The target is a polyketide cyclase from unclassified Bacillota.

Target sequence: MKYICESWIDCDRDTVIKLYTDFSLYSRWQPNFASVERFAGEDFQPGFHGVLNFHGDNKVRMEMFVEENHLPDHISCVYQVADVWNRCIDNFEEVDGRTHWLMDVEFRFKEDMTVHGELFQQATQKGMDMFRDFVMESLESPR

Starting binder sequence: SRAEEAFEKVMSALRRLYNSAKLSKKQKKVVRRFRRHVRRYFRRFGLSSSSSSSSSDESAESRLEALFGMLFYFLQFLA

The two are predicted to dock like this:
Amino acid sequence: MKYICESWIDCDRDTVIKLYTDFSLYSRWQPNFASVERFAGEDFQPGFHGVLNFHGDNKVRMEMFVEENHLPDHISCVYQVADVWNRCIDNFEEVDGRTHWLMDVEFRFKEDMTVHGELFQQATQKGMDMFRDFVMESLESPR
Amino acid sequence: SRAEEAFEKVMSALRRLYNSAKLSKKQKKVVRRFRRHVRRYFRRFGLSSSSSSSSSDESAESRLEALFGMLFYFLQFLA
């Protein structure tokens, strides 16, 4: 299952990336984010292996691996929960002081879930919208 | 079981989303189709771990719990 999501953020690319690649800020825009556990590598660098913990009604342990880091241009991360494999390639382009963020998403399930791709794309887009809103909030109150 | 509890939470969230006044008829059809598939997934992989080993059951149950927790996580963006 593959799809693309896009977002325009009224912020320079370097600031967007700084905020996006800071685990200490994740509780401010990721619902129910609790902690990161680190097993190997440096944050957001190739060879990173960690677990993102989410404590909602259900506890979720999401494994995270960084495949490549070519920031400020793009970064490739793989996430795993149970038998679900998800790769996100985040692409960033600065145009007239604004950031164009394009996410290339792939999911692999035990079953073919391609017929439900629109639902997953809408959820991903909402998550991107929440990050954009967090960036704009941070610019108003830069603490 | 924990996996069954996580599955029921996903199904409850999908029912609430389906009954939302904010959804169009097209969107309700999408949610109904997805709900049917999630139920089929649980039957297929939840029941396929019917082996009697408690350690095997624990591992399979933990994976199903994690899967349905992840699905619930995604659904909260749409609610």
């Amino acid at each position: 299952m593959k799809y693309i999501c896009e977002s325009w953020i009224d912020c320079d690319r370097d600031t967007v990336i700084k905020l996006y690649t800071d685990f200490s800020l994740y509780s401010r825009w990721q619902p129910n984010f609790a902690s990161v556990e680190r097993f190997a590598g440096e944050d957001f660098q190739p060879g990173f292996h960690g677990v993102l913990n989410f404590h909602g009604d259900n506890k979720v342990r999401m494994e995270m691996f960084v495949e490549e880091n070519h920031l400020p241009d793009h970064i490739s991360c793989v996430y795993q929960v149970a038998d679900v494999w998800n790769r996100c390639i985040d692409n960033f382009e600065e145009v007239d002081g604004r950031t164009h963020w394009l996410m290339d998403v792939e999911f692999r399930f035990k079953e073919d879930m391609t017929v439900h791709g629109e639902l997953f794309q809408q959820a991903t887009q909402k998550g991107m919208d929440m990050f954009r809103d967090f960036v704009m909030e941070s610019l108003e109150s830069p603490r | 079981s924990r996996a069954e509890e996580a599955f029921e939470k996903v199904m409850s969230a999908l029912r609430r989303l389906y009954n939302s006044a904010k959804l169009s008829k097209k969107q309700k059809k999408v949610v109904r189709r997805f709900r049917r598939h999630v139920r089929r997934y649980f039957r297929r992989f939840g029941l396929s771990s019917s082996s009697s080993s408690s350690s095997s059951d624990e591992s399979a149950e933990s994976r199903l719990e994690a899967l349905f927790g992840m699905l619930f996580y995604f659904l909260q963006f749409l609610a």

Every structure and binding effect described here is computed rather than measured.

Problem: Predict the consequence of the binder replacements Tyr73Val and Leu78Ser for target engagement.

Solution: Probably weaker engagement, so the starting design remains the baseline. In its third helix, Tyr73 hydrogen-bonds to target Gln30 and rests against Pro31 and Phe54, while binder Leu78 meets target Leu119, Gln122 and Ala123. Smaller side chains may leave these surfaces uncovered, though the variant cannot be placed reliably.

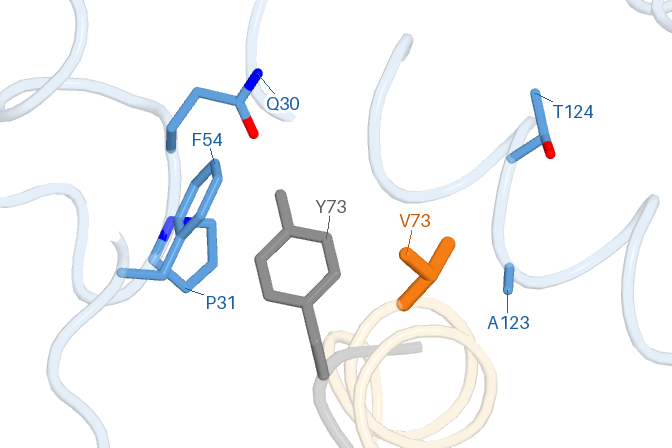
Tyr73Val overlaid on the earlier pose near target Gln30, Pro31 and Phe54, with the old side chain gray, the new orange and target residues blue. Each close-up shows one of several predicted models, with close polar atoms joined by dashes; some don't hold up in repeat predictions, and the text doesn't count them.

Problem: Which direction does binding move with Arg33Phe, His37Met and Phe45Lys, all in helix 2?

Solution: Downward, by prediction. In the baseline, Arg33 lies against target Val115 and His116, binder His37 hydrogen-bonds to target Glu111 and His116, and binder Phe45 only grazes the surface. Methionine cannot reproduce those hydrogen bonds, a plausible cost, but the new arrangement is uncertain.

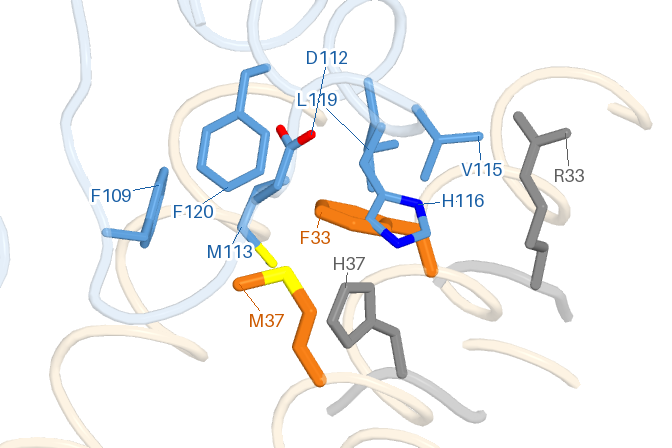
His37Met and Arg33Phe overlaid on the earlier pose near target Met113, Val115 and His116.

Problem: Is the Phe34Leu variant predicted to bind the target more strongly?

Solution: No, it appears comparable, and the baseline stands. Phe34, in helix 2, nestles among target Met113, His116, Leu119 and Phe120, whereas leucine keeps only His116. The contacts do not explain why this costs so little.

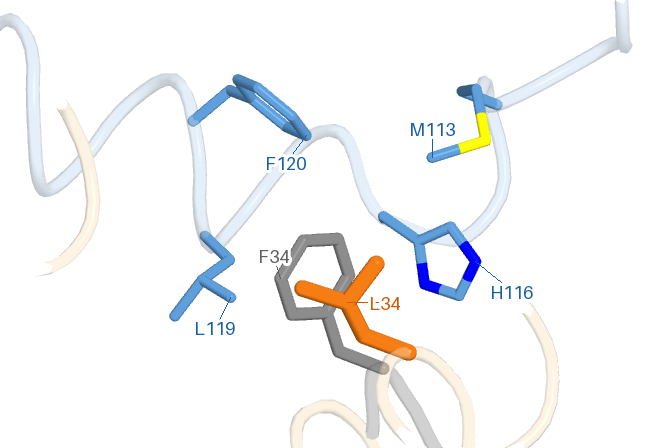
Phe34Leu beside target Met113, His116, Leu119 and Phe120.

Problem: What would you expect Lys26Arg and Tyr73His to do to binding strength, if anything?

Solution: Probably strengthen it, and both enter the baseline. Lys26, in helix 2, has no lasting partner, but arginine forms a salt bridge with target Glu118. Binder His73 keeps a ring against target Phe54 while giving up Gln30 and Pro31. The new charge pair may drive the gain, although this trial does not separate the replacements.

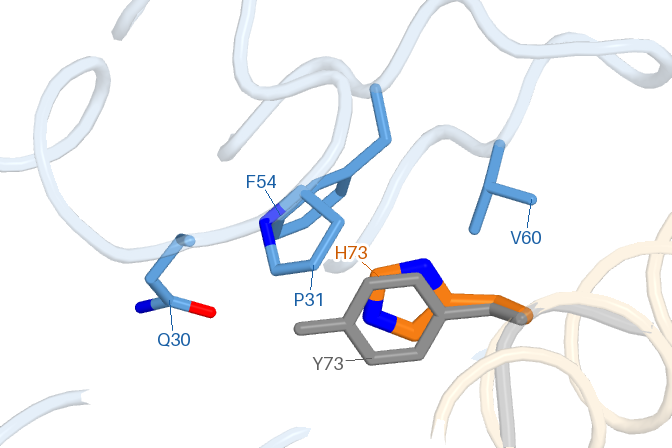
Tyr73His beside target Gln30, Pro31 and Phe54.

Problem: If Lys9Arg and Phe34Leu were the only differences from the baseline, would binding remain the same?

Solution: No, it is predicted to decrease. Lys9, in helix 1, hydrogen-bonds to the backbone of target Asp57; arginine lies against Asp57 and Asn58 without that bond. Binder Leu34 loses target Met113 and Phe120. Since Phe34Leu alone is tolerated in the starting design, suspicion falls on Lys9Arg.

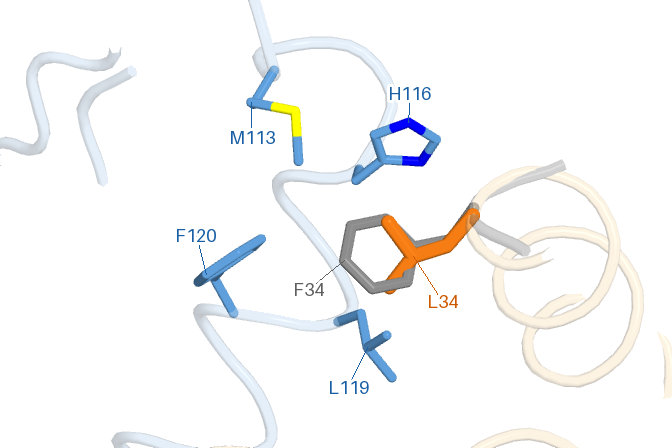
Phe34Leu with target Met113, His116, Leu119 and Phe120.

Problem: Arg63Met, Gly69Arg and Met70Ile, in helix 3, would impair recognition of the target. True?

Solution: True, predicted recognition is severely impaired. Binder Arg63 forms a salt bridge with target Asp83, which neutral methionine cannot do. Arginine adds bulk near target Asn58 and Val60, and branched isoleucine may fit target Val81 and Val84 less well than Met70 does. Without a dependable model of the complex, the cause remains open.

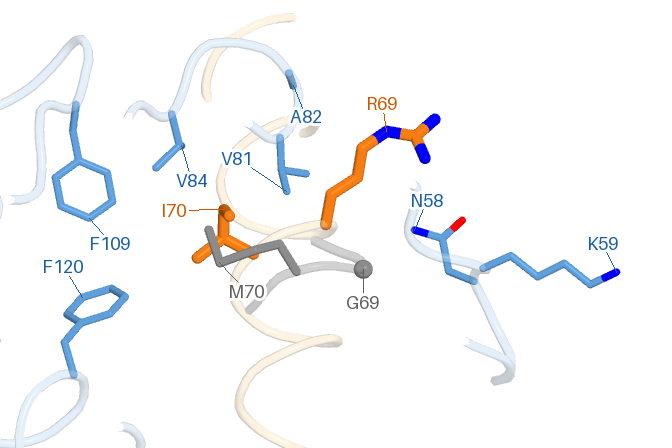
Met70Ile and Gly69Arg near target Asn58, Val81 and Val84.

Problem: Predict the consequence of Phe34Trp and Arg40His for target engagement.

Solution: Probably much weaker engagement. Binder Arg40, in helix 2, has no stable contact to lose, so tryptophan may be too large for the Phe34 site between target Met113 and Phe120. This is tentative, as both residues change and no trustworthy pose emerges.

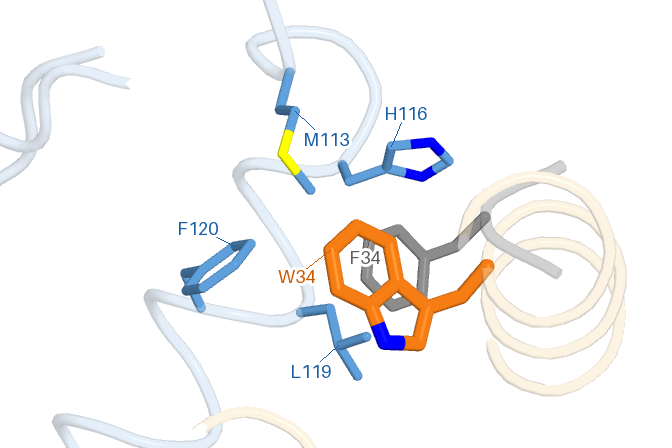
Phe34Trp beside target Met113, His116, Leu119 and Phe120.

Problem: Which direction does binding move with Phe34Met alone?

Solution: Downward, the prediction suggests. The variant's placement is unclear, but a flexible chain may fill the largely nonpolar site around target Leu119 and Phe120 less snugly than a phenyl ring or branched leucine.

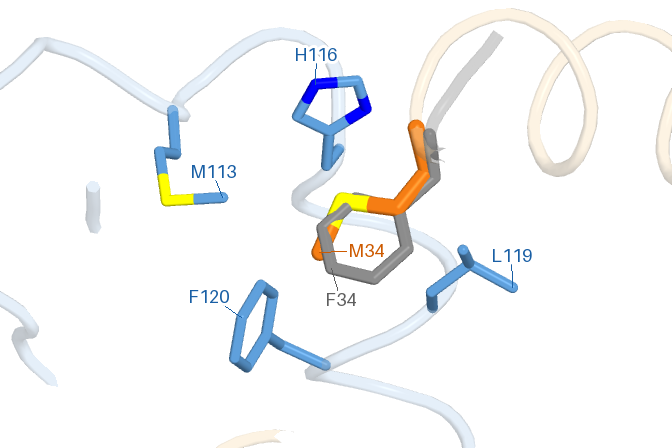
Phe34Met beside target Met113, His116, Leu119 and Phe120.

Problem: Is the Phe77Asn variant predicted to bind the target more strongly?

Solution: Yes, it appears to, and it becomes the baseline. Phe77, in helix 3, touches target Pro31, Lys126, Gly127 and Met130; asparagine retains just Lys126. Meanwhile, binder Leu75 takes over from Leu78 against target Leu119. A smaller polar residue may let the helix settle differently, though the contacts alone do not account for the gain.

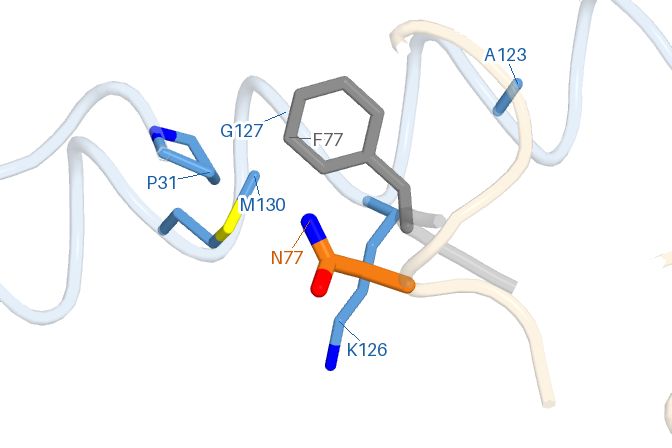
Phe77Asn beside target Pro31, Lys126, Gly127 and Met130.

Problem: What would you expect Phe34Met, Leu67Phe and Met70Ala to do to binding strength, if anything?

Solution: Probably weaken it. Met34 misses target Phe120, binder Phe67 in helix 3 only skims the surface, as leucine does, and binder Ala70 still meets target Val81 and Val84. Contacts gained elsewhere apparently do not compensate. Phe34Met, already unfavorable alone, is a likely contributor.

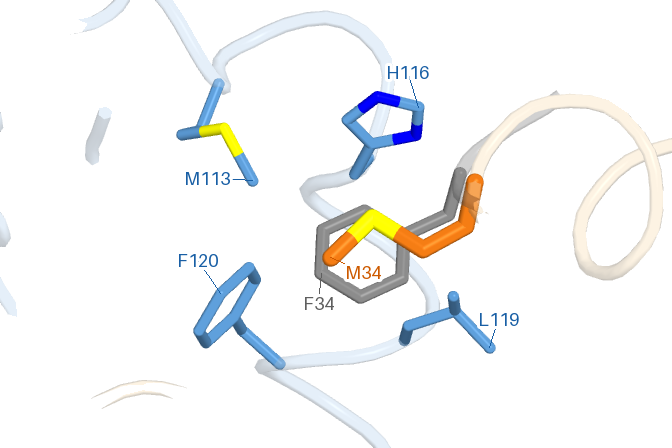
Phe34Met with target Met113, His116, Leu119 and Phe120.

Problem: If Ala13Leu, Val30Met and Phe45Ala were the only differences from the baseline, would binding remain the same?

Solution: No, it is predicted to increase greatly, and all three are carried forward. In helix 2, Val30 scarcely reaches target Glu118 and Leu119, whereas the longer methionine rests on both. Nearby, binder Gln27 gains a hydrogen bond to target Gln122. Neither Leu13, in the binder's first helix, nor Ala45 holds a target contact. Met30 thus offers the most direct explanation, but the others could help indirectly.

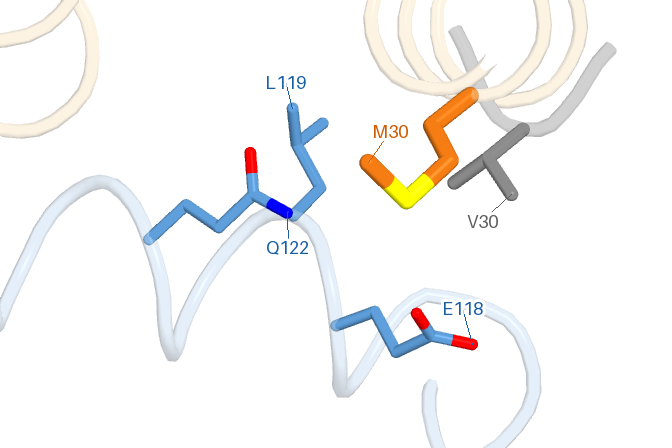
Val30Met beside target Glu118, Leu119 and Gln122.

Problem: Arg33His, His37Asn and Phe72His would impair recognition of the target. True?

Solution: True, modelled recognition falls sharply. The binder shifts: residue 33 leaves target Val115 and His116, residue 37 loses its hydrogen bonds to target Glu111 and His116, and residue 72, in helix 3, moves from target Asp57 to Ala123 and Thr124. Binder Arg44 also loses its salt bridge to target Glu111. The original residues probably help set the binder's orientation.

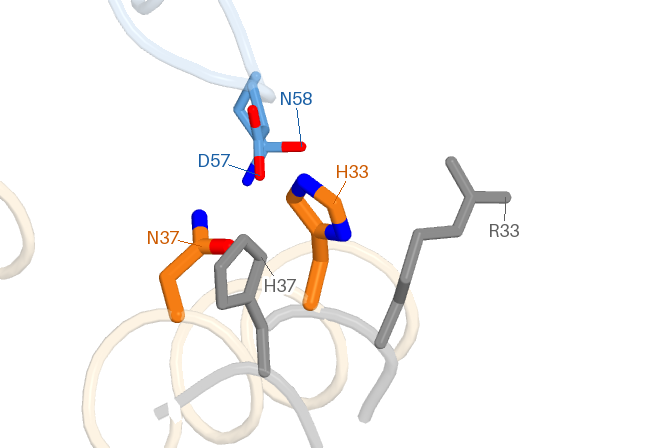
His37Asn and Arg33His near target Asp57 and Asn58, with the old binder overlaid on the new pose.

Problem: Predict the consequence of Ala66Gly for target engagement.

Solution: Probably no change, and the baseline keeps alanine. Either residue at this helix 3 position merely brushes target Val81 and Ala82, so the methyl group seems to contribute little.

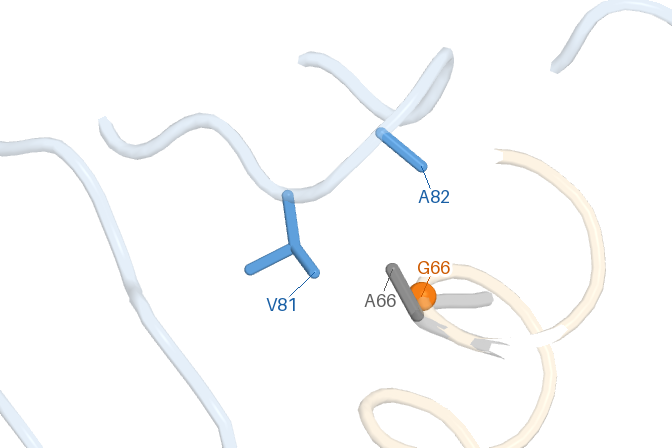
Ala66Gly beside target Val81 and Ala82.

Problem: Which direction does binding move with Leu71Thr?

Solution: Downward, as computed. Leu71, in helix 3, presses against target Phe120, and the shorter, more polar threonine loses that hydrophobic contact. The salt bridge from binder Arg63 to target Asp83 also disappears. A new hydrogen bond from binder Gln76 to target Asn32 seems insufficient to offset these losses.

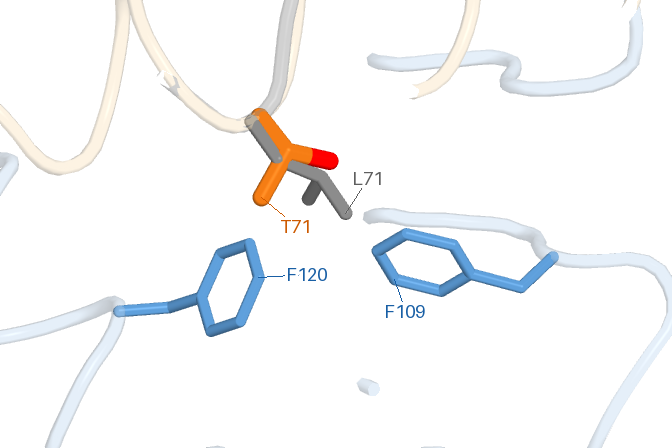
Leu71Thr beside target Phe109 and Phe120.

Problem: Is the Gly69Leu variant predicted to bind the target more strongly?

Solution: No, it appears comparable, so glycine stays. Despite its size, leucine makes only glancing contact with target Asn58, Lys59 and Val60, while binder Lys9 and Phe72 stop resting against target Asp57. Added bulk here seems to buy little.

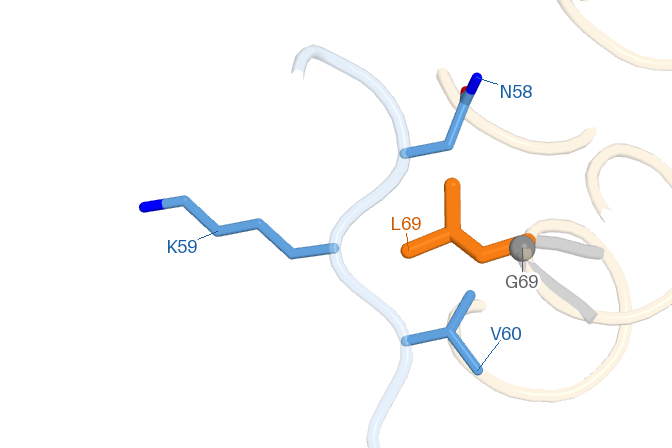
Gly69Leu beside target Asn58, Lys59 and Val60.

Problem: What would you expect Phe34Leu and Tyr41Ile to do to binding strength, if anything?

Solution: Probably nothing, and neither is kept. Leu34 retains target His116 and Leu119, and binder Ile41, in helix 2, meets target Glu111 as tyrosine does. Binder Val31 gains contact with target Leu119, perhaps making up for the missing phenyl ring.

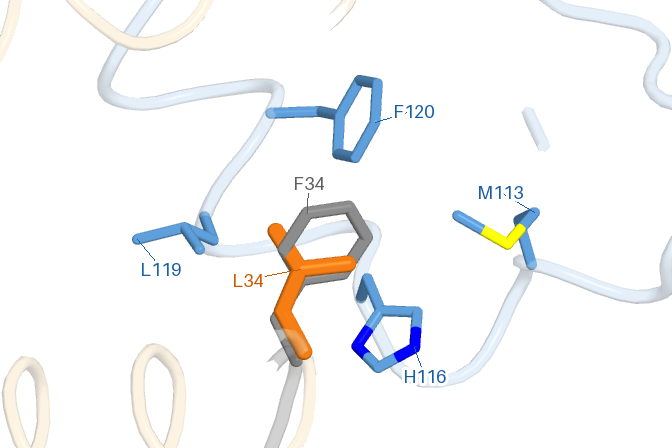
Phe34Leu near target Met113, His116, Leu119 and Phe120.

The best design combines Ala13Leu, Lys26Arg, Val30Met, Phe45Ala, Tyr73His and Phe77Asn. It is predicted to bind far better than the start, with a confidently modelled interface.

Final binder sequence: SRAEEAFEKVMSLLRRLYNSAKLSKRQKKMVRRFRRHVRRYFRRAGLSSSSSSSSSDESAESRLEALFGMLFHFLQNLA

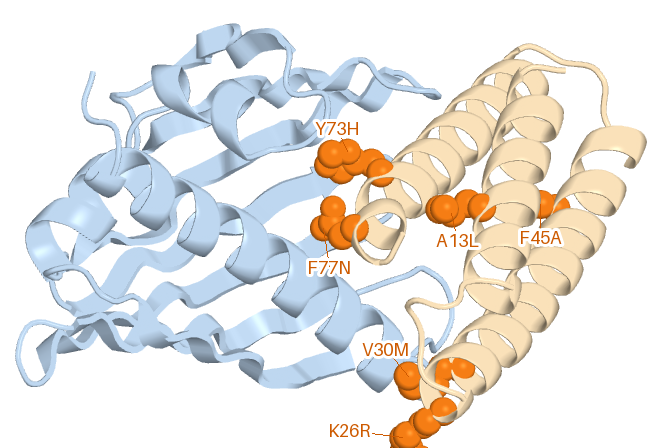
The final complex, with the target pale blue, the binder pale orange and side chains that differ from the start as orange spheres.

The predictions favor a binder whose second and third helices cover target Leu119 and Phe120 with nonpolar side chains, here Met30, Phe34, Leu71, Phe74, Leu75 and Leu78. Binder position 34 suits phenylalanine and tolerates leucine. Polar contacts surround this center: binder Arg26, Arg44 and Arg63 pair with target Glu118, Glu111 and Asp83, respectively, binder His37 hydrogen-bonds to target Glu111 and His116, and binder Lys9 to the backbone of target Asp57. Modest side chains suffice near the binder's end, where His73 meets target Phe54 and, in the final model, binder Asn77 hydrogen-bonds to the backbone of target Ala123.

The predictions disfavor methionine at binder position 34 and threonine at 71. Less certainly, because the evidence comes from combined replacements, they also argue against tryptophan at 34, arginine at 9, shrinking 73 and 78 together, and giving up Arg33, His37 or Arg63.